Biochemist: A lone tryptophan sits at the start of a helix in this site on our target, an IraD/Gp25-like domain-containing protein.

The target sequence is: MIGMDRRTGQPLSGLAHLKQSIEDILSTPLGSRRMRPEYGSRLRRMVDLPLTEGWKSAVQAEVAYALGRWEPRIRLQSVKVVAVLGGSVTLLLRGIYQNNDVQLEVQP

The starting minibinder, 86 residues long, is: GEEEEQKKLANAIFKKLEIALRADDEKALEKLADIIVEAMMAGKIKDSNFDIDFSAFQDNPEALERLARFFRRLPRRLRRRRRRRQ

Folding the sequences together gives this model.
Amino acid sequence: MIGMDRRTGQPLSGLAHLKQSIEDILSTPLGSRRMRPEYGSRLRRMVDLPLTEGWKSAVQAEVAYALGRWEPRIRLQSVKVVAVLGGSVTLLLRGIYQNNDVQLEVQP
Amino acid sequence: GEEEEQKKLANAIFKKLEIALRADDEKALEKLADIIVEAMMAGKIKDSNFDIDFSAFQDNPEALERLARFFRRLPRRLRRRRRRRQ
């Protein structure tokens, strides 16, 4: 399946389109879309919080919840925070996409 | 070793947490939050010991929302407990 790159307008392959969708969901603050205020996640607000015990589990669960609502093409199994740099996070996602195991690294 | 015992304890606690989340059992959830915080303060578990299989929640998005909420509230509870010990 071919989607469209939202920045350039050029076609994207299925996996690249999936990754773009995931990053869009996770980087979109809840309430920021007027026509769909429930779209997005709490992730951006959470990455500004102190990195105390429990923070990684909270981030990982929030990611899983947001993707479960908005990205049905991946059957998510695992979310890990693998790096935190200057107010951003790197996430390693594992799941099933089109009947195959996939592993995606994203930086929303 | 110590790491294996920490992961074993975290896994046992998480199994009870999943049951409470599915049942929306607020009293059990409060107890489990206290258990986790006390175990963390005692060095018996740490955040990285929770290796969650999110596919287990695909049939119950409300339980997954409750899981996300549960962990969002945990750092503040832990900070309050640490201030009392200091």

Structural biologist: Every structure and outcome here is a prediction, with no measured affinity behind it.

Biochemist: How does the binder fare with K46R+Q58M+A68R+R79A?

Structural biologist: Binder K46 grazes target E53, Q58 rests on target R75, A68 meets target A61, and R79 has no steady partner. The candidate comes out behind in the prediction. R68 forms a salt bridge with target E62 but approaches the positive R42, while M58 shifts to target L76. Crowding or repulsion may contribute, though no replacement is isolated.

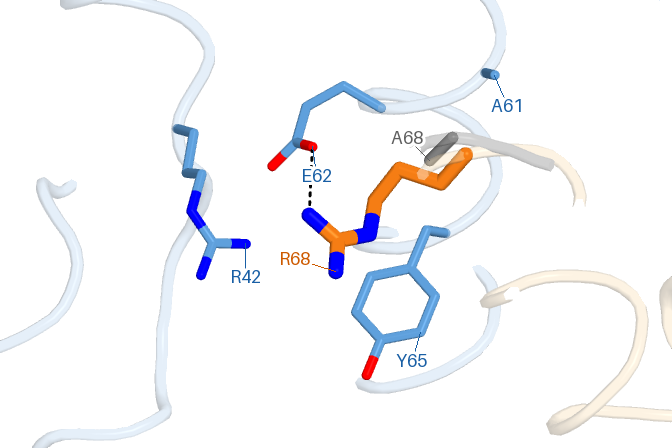
A68R beside target R42, A61, E62 and Y65, with the old side chain gray, the new one orange and the target blue. Only one of the repeated predictions is pictured each time, with dashes for its possible hydrogen bonds; the text follows the consensus of the predictions, so the two can differ.

Biochemist: What about K46L+D47V+F54K+R72K?

Structural biologist: Next to K46, binder D47 hydrogen-bonds to the target backbone from G54 to S57. F54 lies between the target's helix and strand, and R72 pairs with target E62. Predicted binding falls sharply, with no reliable pose. Losing polar anchors and an aromatic ring together is probably too much.

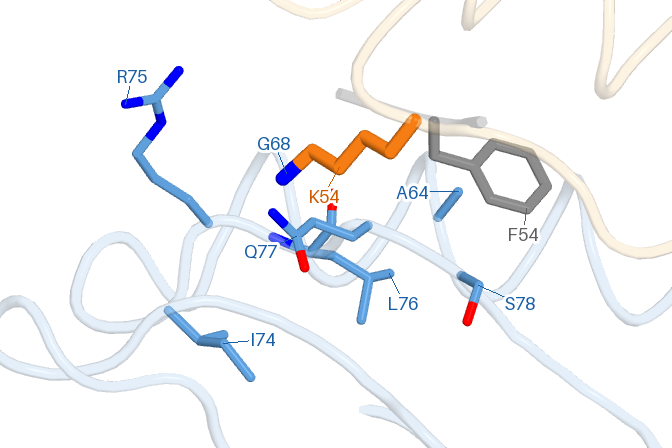
F54K with target A64, L76, Q77 and S78.

Biochemist: And A68H alone?

Structural biologist: The alanine's methyl group sits against target A61. This candidate comes out far behind in the prediction. Histidine hydrogen-bonds to target E62 and reaches Y65, but the binder loses its salt bridge to target K80 and its backbone bond to target L76. The added bulk may shift the whole binder.

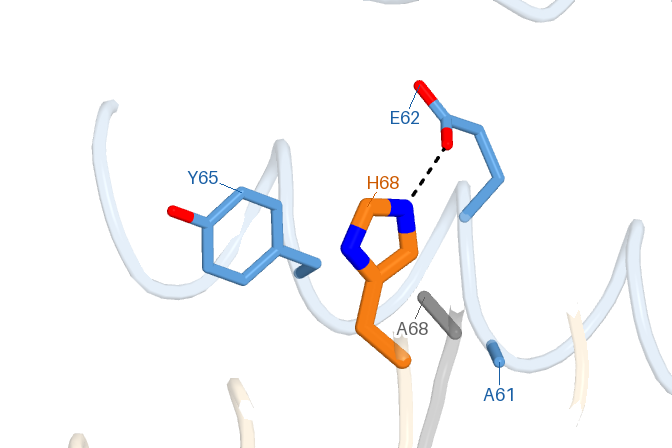
A68H with target A61, E62 and Y65.

Biochemist: What does F54W do?

Structural biologist: F54 touches target Q60, A61, A64 and Q77 through V79. The replacement is predicted to diminish binding. Tryptophan keeps those partners, but binder L67 loses its packing against target A61, so the larger ring may fit less comfortably.

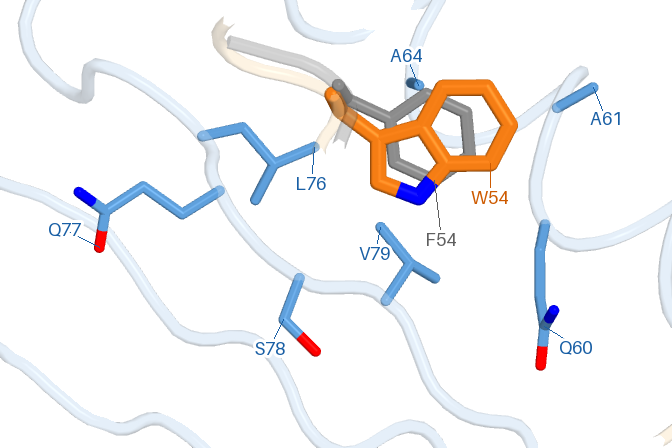
F54W among target Q60, A61, A64 and L76 through V79.

Biochemist: And D47K?

Structural biologist: The aspartate caps the target helix around W55, where exposed backbone NH groups suit a carboxylate. Modelled binding drops steeply, and no dependable pose emerges. Lysine's side chain cannot accept those hydrogen bonds, and its charge likely opposes the helix's positive end.

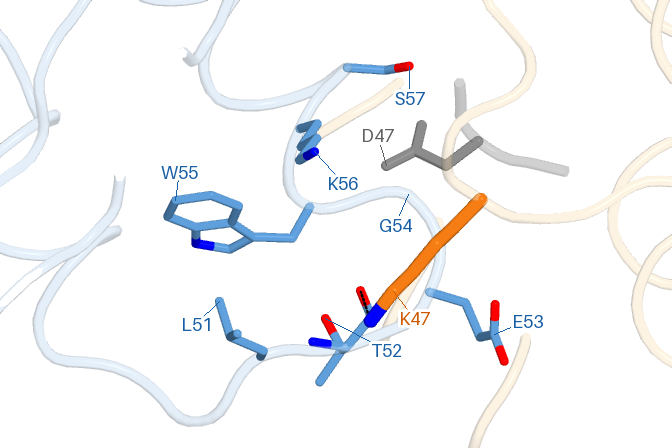
D47K beside target E53 through S57.

Biochemist: How about P75L?

Structural biologist: P75, in the binder's third helix, only brushes target T52 through W55. The candidate comes out ahead in the prediction and becomes the running best. Leucine settles against target G54 and W55, and binder R79 now reaches target T52. Leucine probably covers the tryptophan better and suits a helix more than proline does.

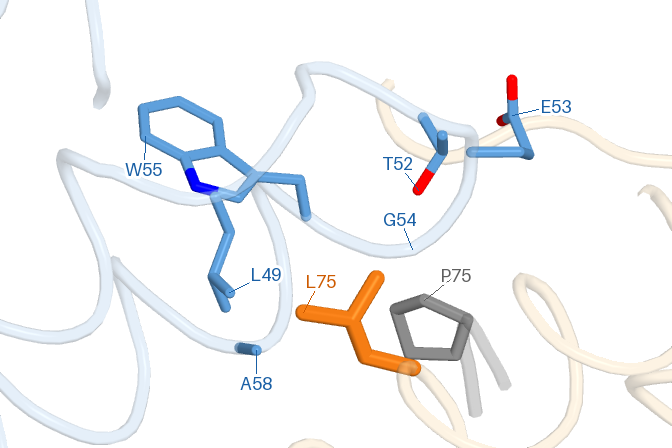
P75L with target T52, G54, W55 and A58.

Biochemist: With L75 carried forward, what does R72N do?

Structural biologist: R72 lies against target R42 and forms a salt bridge with target E62. The replacement is predicted to diminish binding. Asparagine merely skims target M46 and A58, suggesting that the bridge outweighs any repulsion between the arginines.

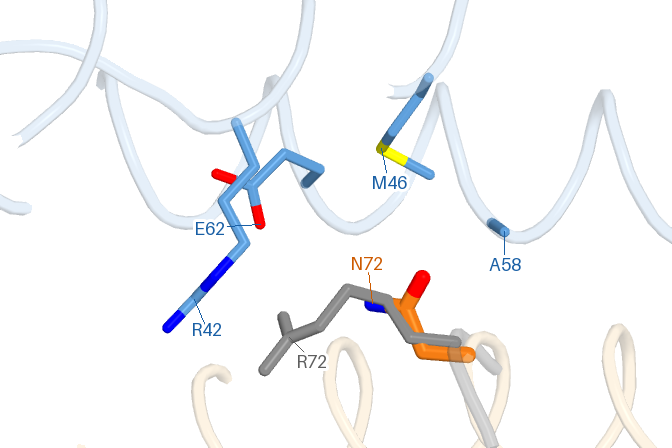
R72N with target R42, M46, A58 and E62.

Biochemist: What happens with F54Y+P61L+E62A+R79L?

Structural biologist: F54 occupies the groove between helix and strand, P61 grazes target Y65, binder E62 has no steady contact, and R79 touches target T52. The set is predicted to boost binding, and all four join the running best. Y54 stays in the groove, L61 covers target Y65, G68 and R69, and L79 meets target P50 and T52. Broader nonpolar packing is a plausible reason, but no single replacement can take the credit.

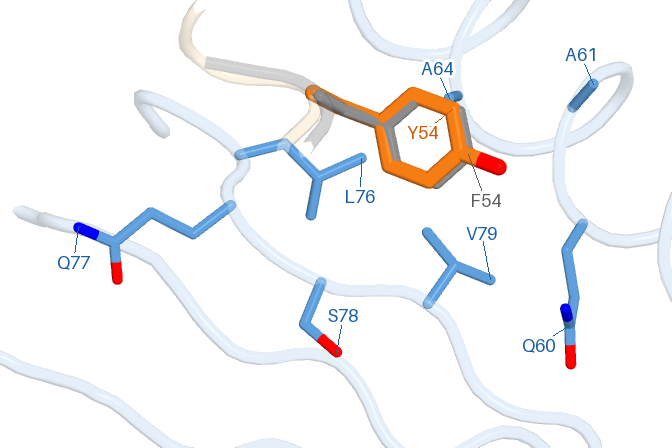
F54Y among target A61, A64, Q77 and V79.

Biochemist: From there, M40L+I52F+Y54F+L75G?

Structural biologist: M40 rests on target E53 and G54, I52 brushes the target strand, Y54 fills the groove, and L75 covers target W55 and A58. The prediction puts this far behind. F52 gains target S57 and Q60 and F54 holds the groove, but L40 and G75 make only glancing contact. Glycine may both uncover the tryptophan and loosen the binder's helix.

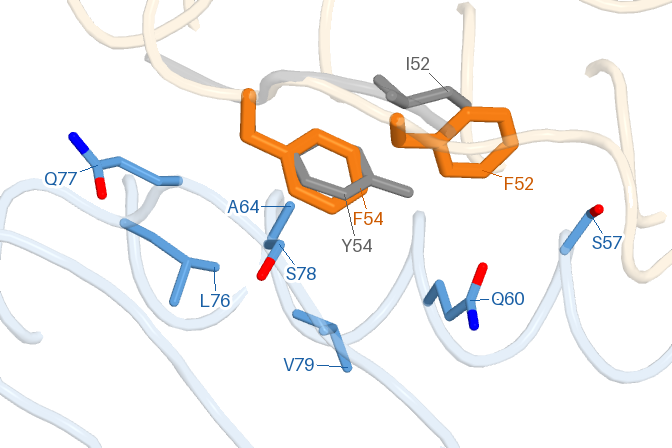
Y54F+I52F with target S57, Q60, A64 and Q77.

Biochemist: And D51K+D53I+L64H+E65S?

Structural biologist: D51 pairs with target K80, and D53 skims target Q77. L64 and E65 both lean on target Y65, with L64 also on target A64. Predicted binding is greatly diminished, and the pose is uncertain. A positive charge near target K80 and poorer packing on the helix could both contribute.

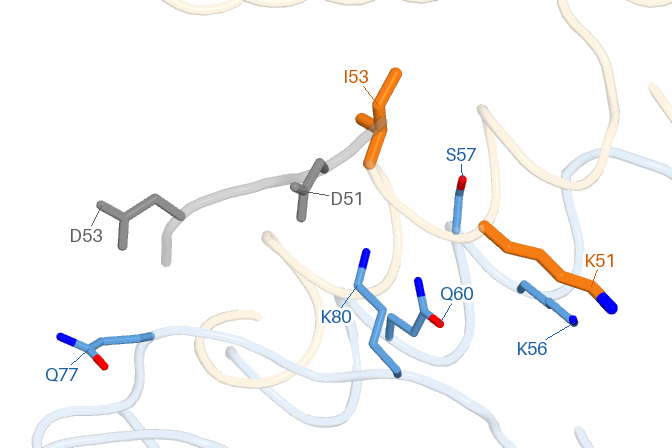
D51K+D53I laid onto the earlier design's pose, with target Q60, Q77 and K80.

Biochemist: What about D51E by itself?

Structural biologist: The aspartate's partner is target K80. The prediction is essentially unchanged, so D51 stays. Glutamate makes no lasting contact, which suggests this salt bridge is dispensable.

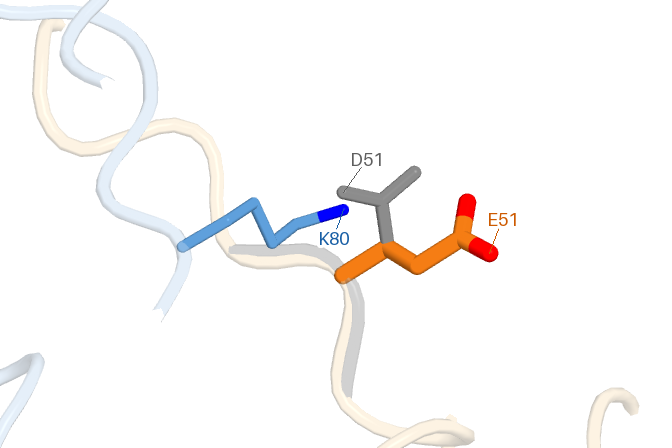
D51E with target K80.

Biochemist: How does A42S+Y54F+L67A+L75G fare?

Structural biologist: Binder A42 has no steady partner, Y54 is in the groove, L67 grazes target A61, and L75 lies on target W55 and A58. It comes out far behind in the prediction. S42 and A67 change little in their contacts and F54 remains in the groove, but G75 loses both partners. That loss is again my suspect, although both glycine candidates also carry Y54F.

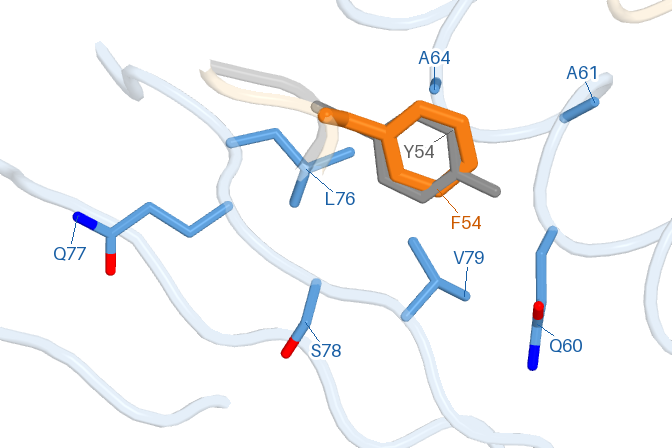
Y54F with target Q60, A61, A64 and Q77.

Biochemist: And K46R+F71M+L79I+R82L?

Structural biologist: K46 brushes target E53, F71 covers target S57 and A58, L79 meets target P50 and T52, and R82 hydrogen-bonds to that threonine. The candidate draws level in the prediction and is not kept. R46 rests on target E53, M71 adds target A61, and I79 and L82 cover target P50 and T52 between them. Small gains and losses may cancel.

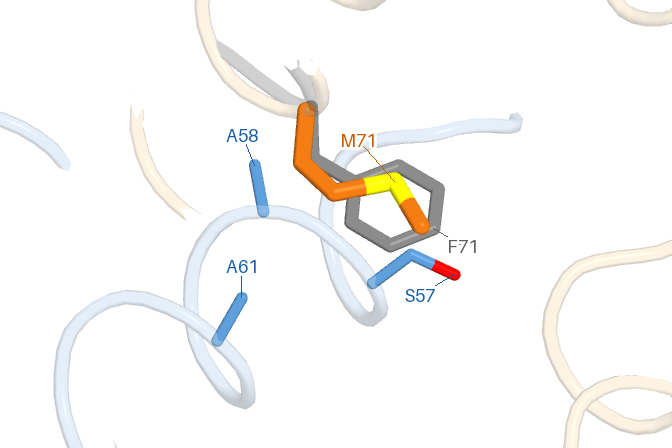
F71M with target S57, A58 and A61.

Biochemist: What of K46R+L64F+R72Y+L78A?

Structural biologist: K46 and L78 skim the target loop around E53, L64 touches target A64 and Y65, and R72 bridges to target E62. Together the replacements are predicted to diminish binding. F64 keeps its partners, R46 and A78 offer little contact, and Y72 trades the bridge for packing against target M46. That echoes R72N, though it isn't isolated here.

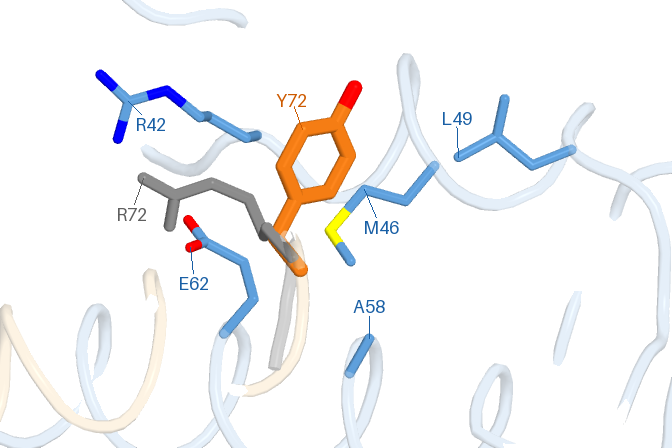
R72Y with target R42, M46 and E62.

Biochemist: What does Y54E do?

Structural biologist: The tyrosine contacts target A61, A64, Q77 and V79. Glutamate comes out behind in the prediction. It keeps the backbone bond to target Q77 and lies along the strand, but loses target A61. A charge probably suits this largely nonpolar groove less than a ring does.

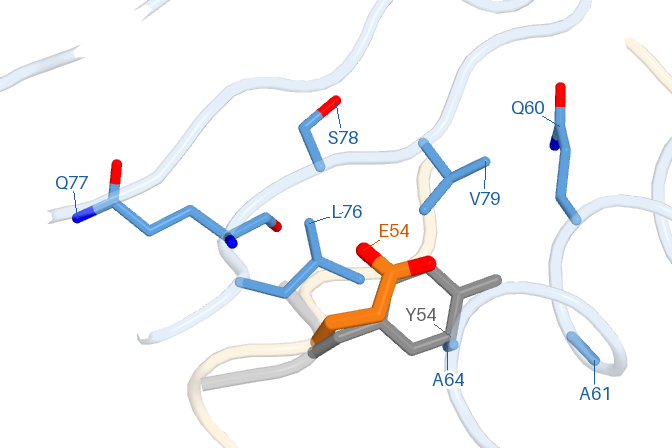
Y54E among target A61, A64 and L76 through V79.

Biochemist: And A68F?

Structural biologist: A68 still sits against target A61. Predicted binding weakens. The ring adds target Y65, but binder R72 loses its bridge to target E62. As with arginine and histidine, extra bulk here seems to cost contacts elsewhere.

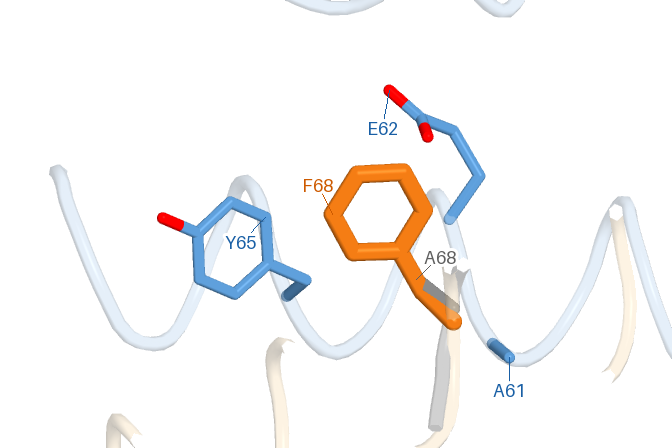
A68F with target A61, E62 and Y65.

Biochemist: How about K46L alone?

Structural biologist: The lysine only grazes target E53. Modelled binding holds steady, and the running best stands. Leucine is just as peripheral, so this replacement probably doesn't explain the steep drop in the earlier candidate containing it.

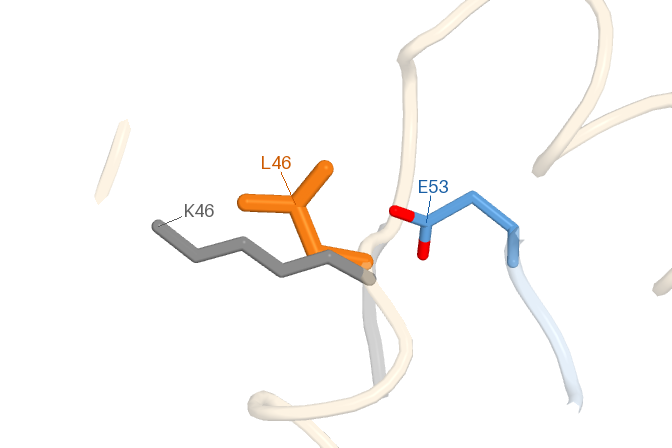
K46L with target E53.

Biochemist: And L78I?

Structural biologist: L78 lightly touches target T52, E53 and G54. The prediction is about even, so leucine stays. Isoleucine settles on target T52, apparently too small a gain to matter.

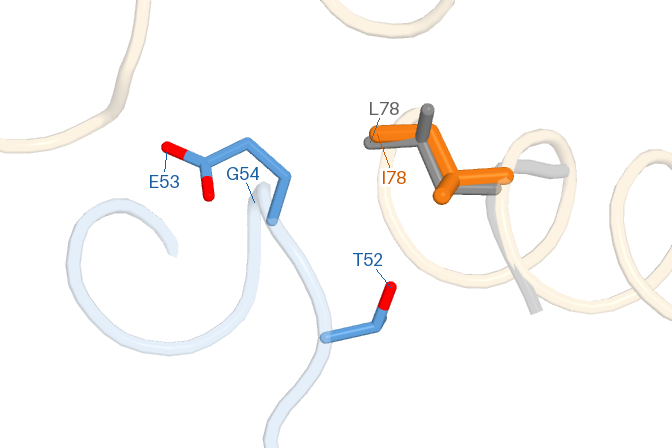
L78I with target T52, E53 and G54.

Biochemist: What happens with Y54K+E65A+A68K+F71L?

Structural biologist: Y54 fills the groove, while E65, A68 and F71 line the target helix at Y65, A61, and S57 with A58, respectively. The candidate falls far behind in the prediction, without a trustworthy pose. Two lysines at snug, nonpolar positions are a plausible cause, but there are no contacts to confirm it.

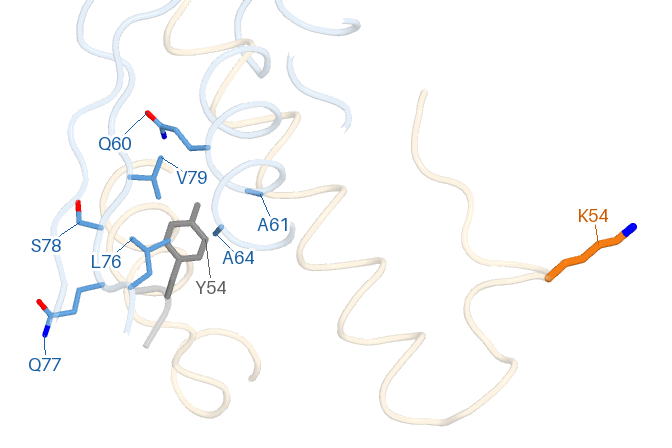
Y54K laid onto the earlier design's pose, with target A61, A64, Q77 and V79.

Biochemist: Which design is best overall?

Structural biologist: The one carrying F54Y+P61L+E62A+P75L+R79L. It comes out ahead of the start in the prediction, with a confidently modelled interface.

Its sequence is: GEEEEQKKLANAIFKKLEIALRADDEKALEKLADIIVEAMMAGKIKDSNFDIDYSAFQDNLAALERLARFFRRLLRRLLRRRRRRQ

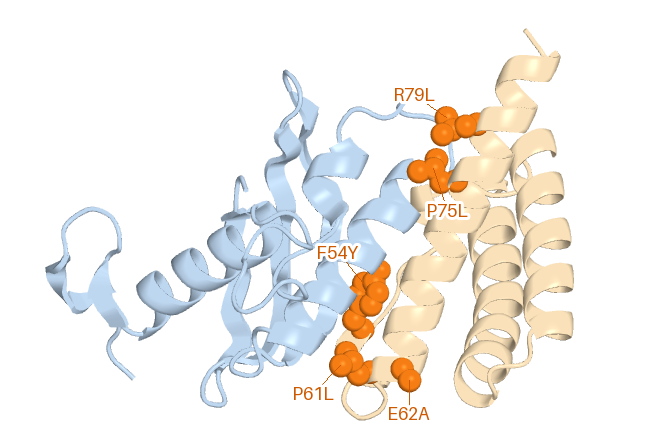
The final complex, with the target pale blue, the binder pale orange and side chains that differ from the start as orange spheres.

Biochemist: So what does this target want from a binder?

Structural biologist: The predictions favor an aspartate at binder position 47 to cap the target helix, tyrosine or phenylalanine at 54 in the groove, arginine at 72 to pair with target E62, and leucine at 75 against target W55. Position 68 does best as a small alanine. Leucines at 61 and 79 extend the nonpolar surface, though their support comes from a joint change, while 46, 51 and 78 tolerate the single replacements tried. The predictions argue against lysine at 47, a charge or tryptophan at 54, bulk at 68 and, probably, glycine at 75.